Antibody recognition of a charged surface on a cupin domain-containing protein

The surface covered by this antibody Fv lies on a cupin domain-containing protein from Bacilli. It combines strands, where a valine sits among lysines, with loops rich in acidic and basic side chains. All structures and changes in binding described here come from computation, not experiment.

Target sequence: MKKISTANHLGEKNKHVEKVLSLANADVVNIQLKAGEEIPEHDSKRDVVIVIRQGEVKFTVEGNEVHLREGDFLQLNPVEKHSLTAISEIDIVVFQIVAGE

Starting design: VH: EVQLQQSGAELVRPGALVKLSCKASGFSVTSRRIHWVKQRPEQGLELIGWISLQAGKIIYDPKFQDKASITADTSSNTAYLQLSSLTSEDTAVYYCARLRSGAFGYWGQGTTLTVSS VL: DIKMTQSPSSMSASLGESVTITCKASRDVYIFVSWYQQKPWKSPKTLIYYMDDLDDGVPSRFSGSGSGQDYSLTISSLESDDTATYYCLQSITKLPTFGSGTKLELK

Folding the sequences together gives this model.
């Protein structure tokens, strides 16, 4: 078993993106942004589940805006392109999961 | 199936203008950026720029801003790279490419441009 | 603009050896680094995306690593098919930039 603790990096940086766990069929990424910071448009060939741990964030998914706040989940299908902009200081966790057989 | 099919080789004289094409299939040019990449003989890869019809944006590397013009046509699902005032330094292979998962996962086959007097 | 400083520019190595190619970014690019293999007369082929994820069909003897500004591609147990030029790319900005390339030849 592994316990993963994520430190807050926004005392020193405006943006932090780290793969915090890599499994055979999944990666877990932590993203921390100061308000106004963004992650540019990208997609994934995996299923994506995003959990908002802290703050409020705007996602743009295939041209449509979705506003999310603490406690919300967002599910993205493979190939759905997305970008995000922090509305407040945020901490999010992204699960990238290989589609089942 | 995502594919990028590029136009055939070009042999042109200095000072001329050329327009290279990149036909997309398996996706719409209205939904994804198309990037153009230059590679001179025995040299590395250089990004020229990209077009996003969805965002209404065209972005160029400053090095190519006065050389290149990127356009796209939705009815033919094709992106274009126009190069002007050609010199021997424009002799290269030109690729179109599309991002997937933060990487150029889809590439055209390349178009060889030769500028020769 | 982010500059990717790739080294070495060329190298020779023997079958079965392990080699490492590096890229140094002019600022933090986090996980947004990809690696490409290009053989003569062919389009580049993705090896690694998101710093350390292998693309489909890429042998596990290829691996990526890095953090902050320092990124590496390692090829273990070199095979003759690995003779190629390798490039890194950062994609955290609106204008992705390539490293200058590393030509790998087998002795």

Binder residues are marked HC (heavy chain) or LC (light chain), and unmarked residues belong to the target. Numbering is sequential along each chain and follows no antibody scheme.

At the start, LC CDR1 covers Lys15 and Val17 and reaches Lys13, while four aspartates in LC CDR2 pair with Lys19 and Lys45. The HC meets the loops bearing Glu41, Asp43, Glu62 and Lys81. This design is the current lead until another surpasses it, and only then are mutations carried forward.

(1) HC Arg33Ser + HC Arg100Met + LC Phe32Leu is predicted to bind worse than the start. The methionine removes a positive charge beside Lys45 and lies against Asp43, Lys45 and Val79. However, the HC Arg33 salt bridge to Glu41 disappears, as does the packing of LC Phe32 on Val17 and LC Tyr49 on Lys45. These losses may together outweigh the relief of repulsion.

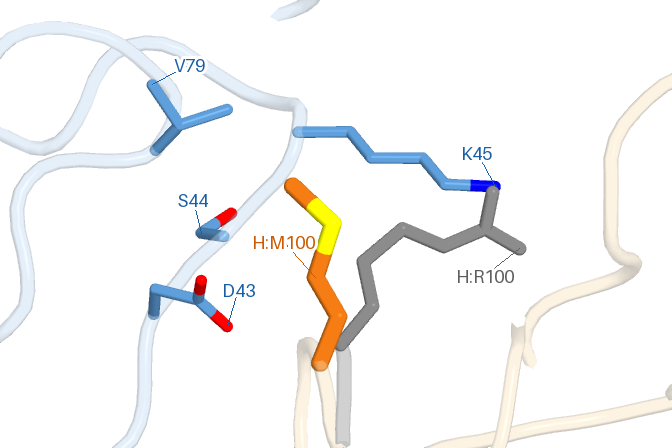
HC Arg100Met beside Asp43, Lys45 and Val79, with the old side chain gray, the new one orange and target residues blue. Here and below, any dashes link polar atoms that lie close in one sampled model; the text follows the consensus of the predictions, so the two can differ.

(2) HC Arg33Gly is about level with the current lead by the score and is not kept. The salt bridge to Glu41 goes without replacement, suggesting that it contributes little.

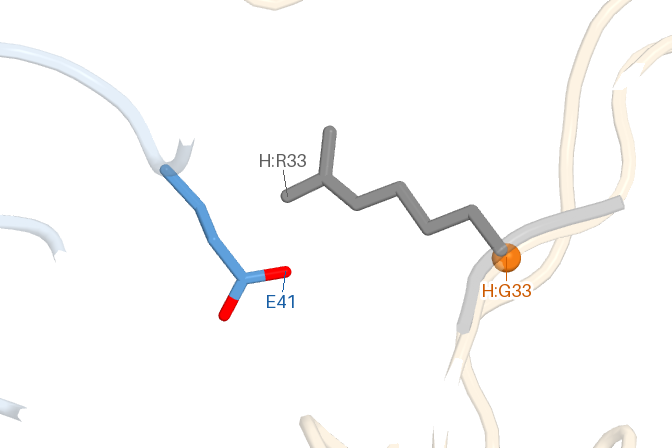
HC Arg33Gly with target Glu41.

(3) With HC Arg32Gln + HC Ser101His + LC Tyr50Ser, the design is predicted to bind worse. HC Arg32 originally pairs with Glu62, while HC Ser101 and LC Tyr50 hydrogen-bond to Asp43. The mutant cannot be placed reliably on the target, so the cause is unresolved.

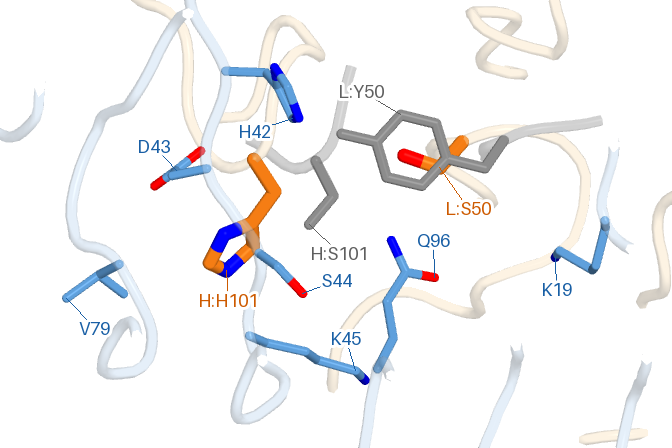
HC Ser101His + LC Tyr50Ser near target Lys19, Asp43 and Lys45.

(4) HC Arg98Tyr + LC Tyr50Thr is far inferior by the score. It removes the charge that pairs with Asp43 and the tyrosine that reaches that residue's backbone. A weakened hold on this loop is plausible, although the new complex is too uncertain to confirm it.

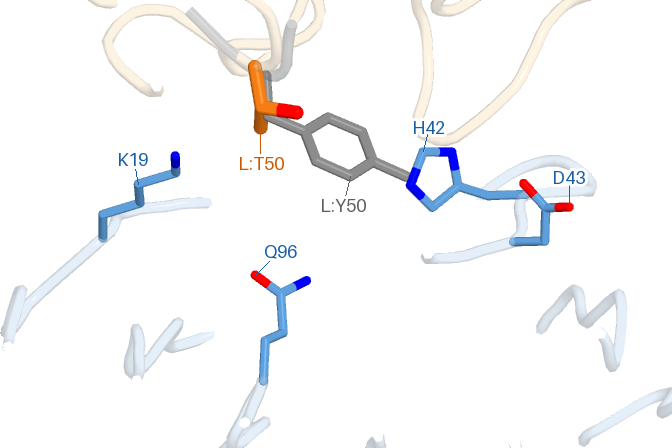
LC Tyr50Thr with target Lys19, His42 and Asp43.

(5) HC Arg100His + LC Tyr50Asn + LC Asp53Gln is predicted to bind much worse. Two like-charge pairings are removed, but so are an acidic partner of Lys19 and, again, LC Tyr50. No dependable binding geometry emerges, which casts suspicion on the loss of the tyrosine without isolating it.

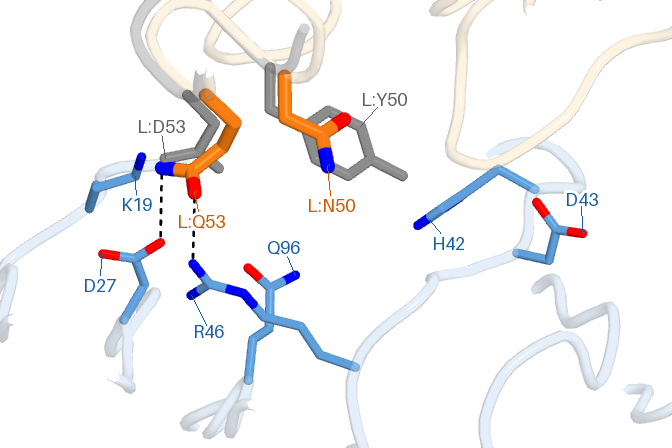
LC Asp53Gln + LC Tyr50Asn near target Lys19, Asp27 and Asp43.

(6) LC Asp53Asn + LC Asp55Tyr proves inferior by the score. The asparagine avoids repelling Asp27 and hydrogen-bonds to both it and Lys19, whereas the tyrosine only grazes Lys45. Each lysine loses a salt bridge, and the neutral contacts apparently fail to compensate.

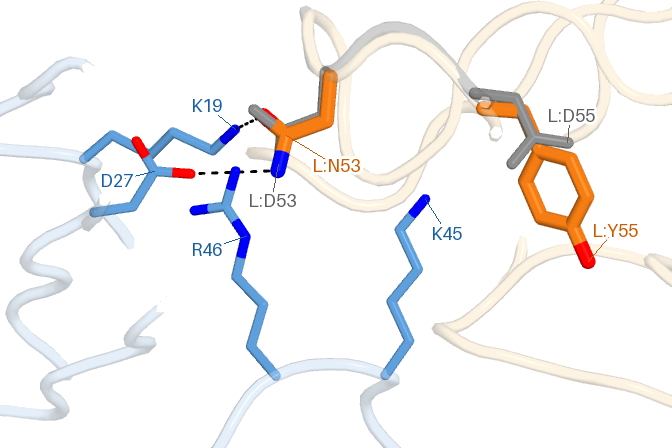
LC Asp53Asn + LC Asp55Tyr with target Lys19, Asp27 and Lys45.

(7) HC Arg100Gly + HC Phe104Tyr + LC Tyr30Leu is predicted to bind better and becomes the current lead. The glycine removes the positive charge near Lys45, the leucine still covers Lys15 and Val17 without the former hydrogen bond, and HC position 104 remains without a steady contact. Elsewhere, HC Ser31 gains a backbone hydrogen bond to Lys81 and LC Met51 meets Lys19, while HC Arg32 leaves Glu62 and LC Phe32 leaves Val17. Reduced repulsion is a possible cause, but the three mutations cannot be separated.

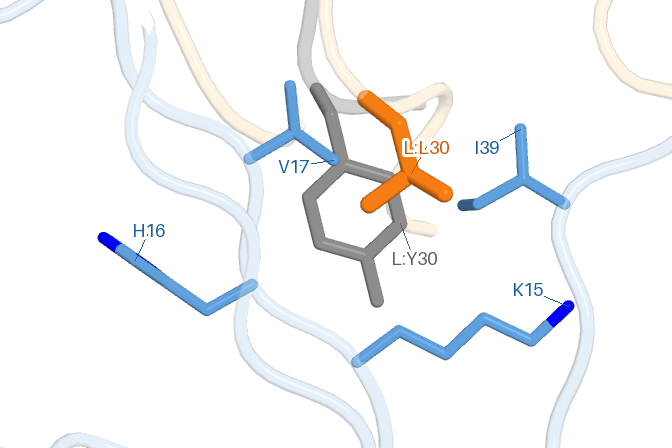
LC Tyr30Leu beside target Lys15 and Val17.

(8) LC Asp28Phe is far inferior to the current lead by the score. Phenylalanine cannot replace the salt bridge to Lys13, and the Fv's placement becomes uncertain. As the only mutation, it argues for an acidic side chain here.

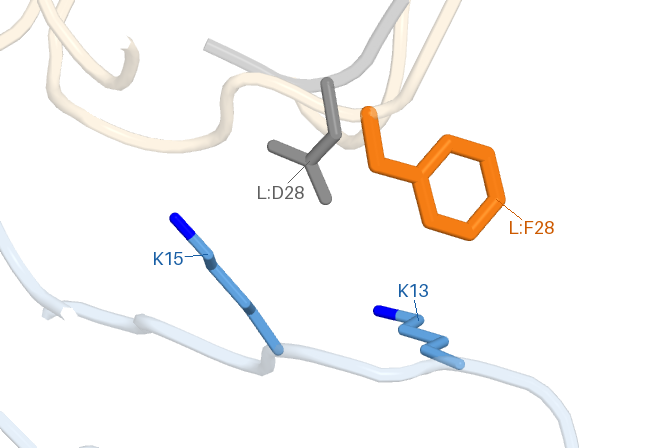
LC Asp28Phe with target Lys13 and Lys15.

(9) HC Ser101Gln is superior by the score and is carried forward. Serine at this CDR3 position hydrogen-bonds to the Lys45 backbone and, through its own backbone, to Asp43. Glutamine keeps the latter bond, adds a side-chain bond to Asp43 and lies along Asp43, Ser44 and Lys45. Its longer reach and neutral amide seem to suit a loop of mixed charge.

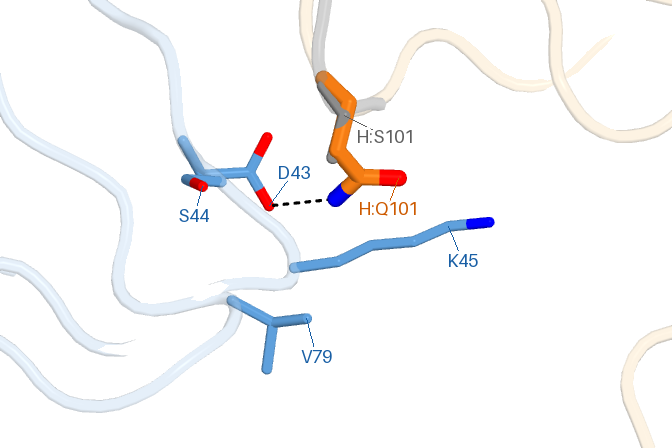
HC Ser101Gln beside target Asp43, Ser44 and Lys45.

(10) The design carrying LC Asp52Tyr is predicted to bind much worse. The aspartate rests against Lys19 and forms a salt bridge with it, whereas the tyrosine yields no trustworthy complex. That pairing appears to be worth the nearby like charge of Asp27, though added bulk may also matter.

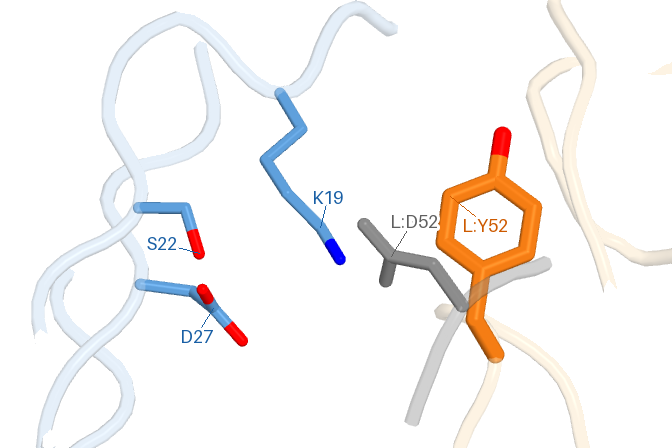
LC Asp52Tyr with target Lys19, Ser22 and Asp27.

(11) HC Arg32Tyr + HC Gln101Ser + LC Leu30Glu is far inferior by the score. HC Arg32 now pairs with Asp43 in the current lead, and tyrosine reduces this to a hydrogen bond. Serine still bonds to Asp43 but lacks the glutamine's packing. The glutamate gains a salt bridge to Lys13 and a bond to the Val17 backbone, seemingly too little to offset the losses.

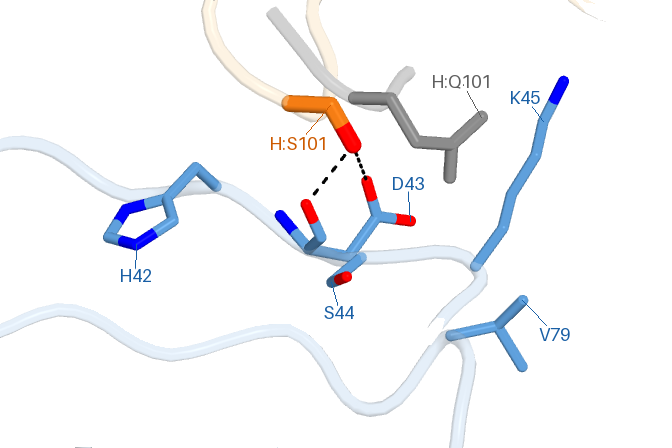
HC Gln101Ser near target Asp43, Ser44 and Lys45.

(12) HC Arg32Gln + LC Tyr49Asn + LC Ile92Ala is predicted to bind worse. The glutamine gives up the Asp43 salt bridge, the asparagine loses a marginal framework contact with Lys45, and the alanine scarcely reaches Pro40. Asp43 also shifts from HC Gln101 to the backbone of HC Gly102 and HC Ala103, so several losses probably contribute.

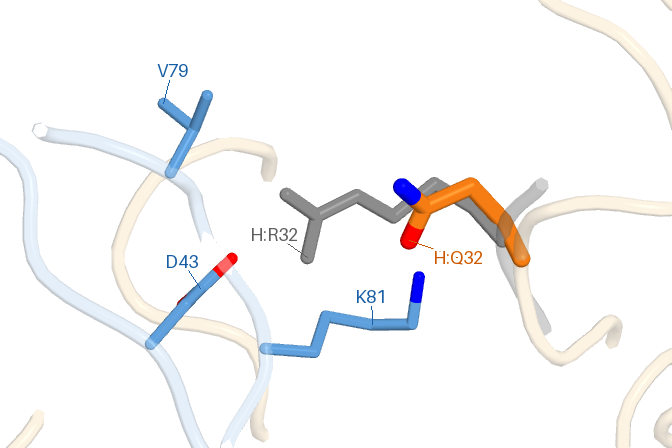
HC Arg32Gln with target Asp43, Val79 and Lys81.

(13) HC Leu99Met + HC Gly100Arg + HC Gln101Gly gives an inferior design by the score. HC position 99 has no steady contact either way. The arginine returns a positive charge to the vicinity of Lys45, the glycine keeps only a backbone bond to Asp43, and HC Arg32 switches from Asp43 to Glu62. Renewed repulsion and a looser grip on the loop are both plausible costs.

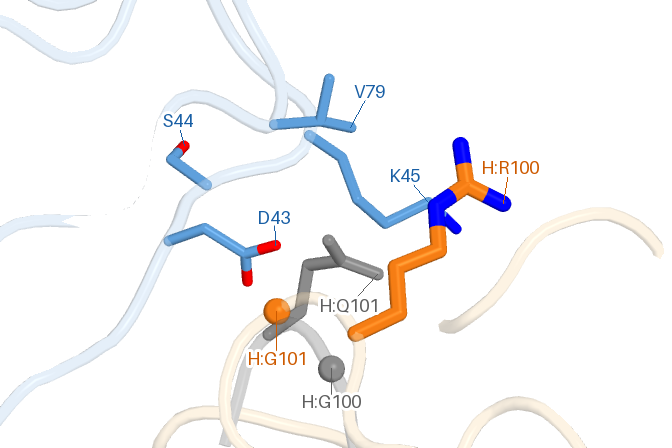
HC Gln101Gly + HC Gly100Arg near target Asp43, Ser44 and Lys45.

(14) With LC Asp55Tyr + LC Ile92Phe, the Fv is predicted to bind much worse. Phenylalanine meets Pro40 as isoleucine does, but the tyrosine again forfeits a Lys45 salt bridge. That is the visible loss, although a cost from the larger ring cannot be excluded.

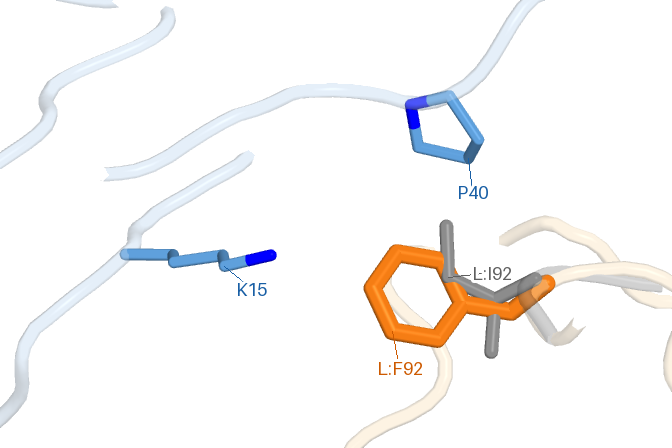
LC Ile92Phe with target Lys15 and Pro40.

(15) HC Arg33Gln + HC Gly100Ala is superior by the score and becomes the current lead. HC position 33 has no steady contact before or after, and alanine, like glycine, only brushes Asp43. The contacts do not explain the gain, though alanine might stiffen the CDR3 loop.

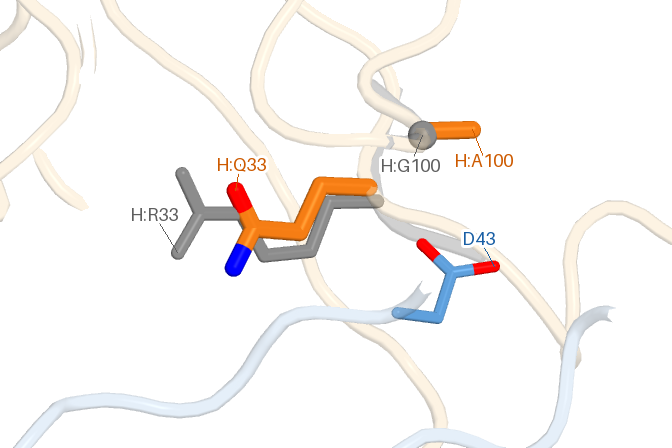
HC Gly100Ala + HC Arg33Gln with target Asp43.

(16) HC Gln101Val + LC Leu30Glu is predicted to bind much worse. Valine keeps the backbone bond to Asp43 but has no amide, and its packing is confined to Lys45. The glutamate again pairs with Lys13, while LC Met51 and LC Ile92 lose their packing on Lys19 and Pro40. Either mutation could be responsible.

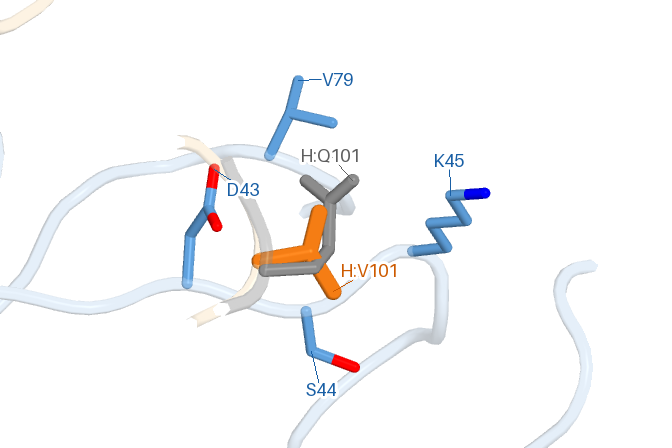
HC Gln101Val beside target Asp43, Ser44 and Lys45.

(17) HC Gly102Ala + LC Leu30Phe is inferior by the score. The alanine makes a faint new contact with His42, and the phenylalanine extends packing from Lys15 and Val17 to His16. However, Asp43 loses its salt bridge with HC Arg32 and its packing with HC Gln101, and LC Met51 leaves Lys19. The extra bulk may displace more valuable contacts.

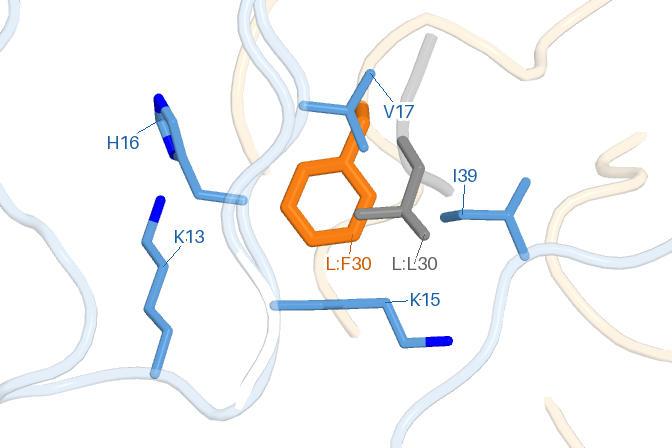
LC Leu30Phe with target Lys15, His16 and Val17.

Design 15 is the best overall and is predicted to bind far better than the start. It carries HC Arg33Gln + HC Arg100Ala + HC Ser101Gln + HC Phe104Tyr + LC Tyr30Leu, and its interface is modelled with confidence.

Final design: VH: EVQLQQSGAELVRPGALVKLSCKASGFSVTSRQIHWVKQRPEQGLELIGWISLQAGKIIYDPKFQDKASITADTSSNTAYLQLSSLTSEDTAVYYCARLAQGAYGYWGQGTTLTVSS VL: DIKMTQSPSSMSASLGESVTITCKASRDVLIFVSWYQQKPWKSPKTLIYYMDDLDDGVPSRFSGSGSGQDYSLTISSLESDDTATYYCLQSITKLPTFGSGTKLELK

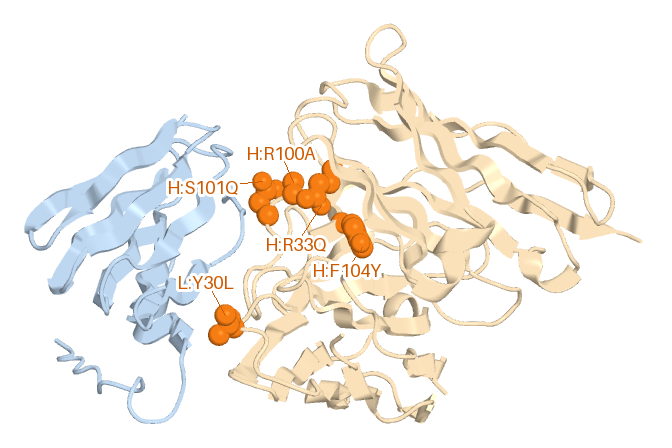
The final complex, with the target pale blue, the binder pale orange and side chains that differ from the start as orange spheres.

The predictions favor a binder that meets the target's lysines with carboxylates: LC Asp28 for Lys13, LC Asp52 and LC Asp53 for Lys19, and LC Asp55 and LC Asp56 for Lys45. Single mutations support the first two, whereas LC Asp56 is untested. The Asp43 loop is best served by the long neutral amide of HC Gln101, the only improvement traced to one mutation. Combined mutations also point to keeping the positive charge of HC Arg32 and the hydrogen-bonding ring of LC Tyr50, with a small uncharged residue at HC position 100. Medium aliphatic side chains appear adequate at LC position 30, over Lys15 and Val17, and at LC position 92, over Pro40. The predictions disfavor replacing the LC aspartates with aromatics, shortening HC Gln101, and gaining local contacts at the expense of those around Asp43 and Lys19.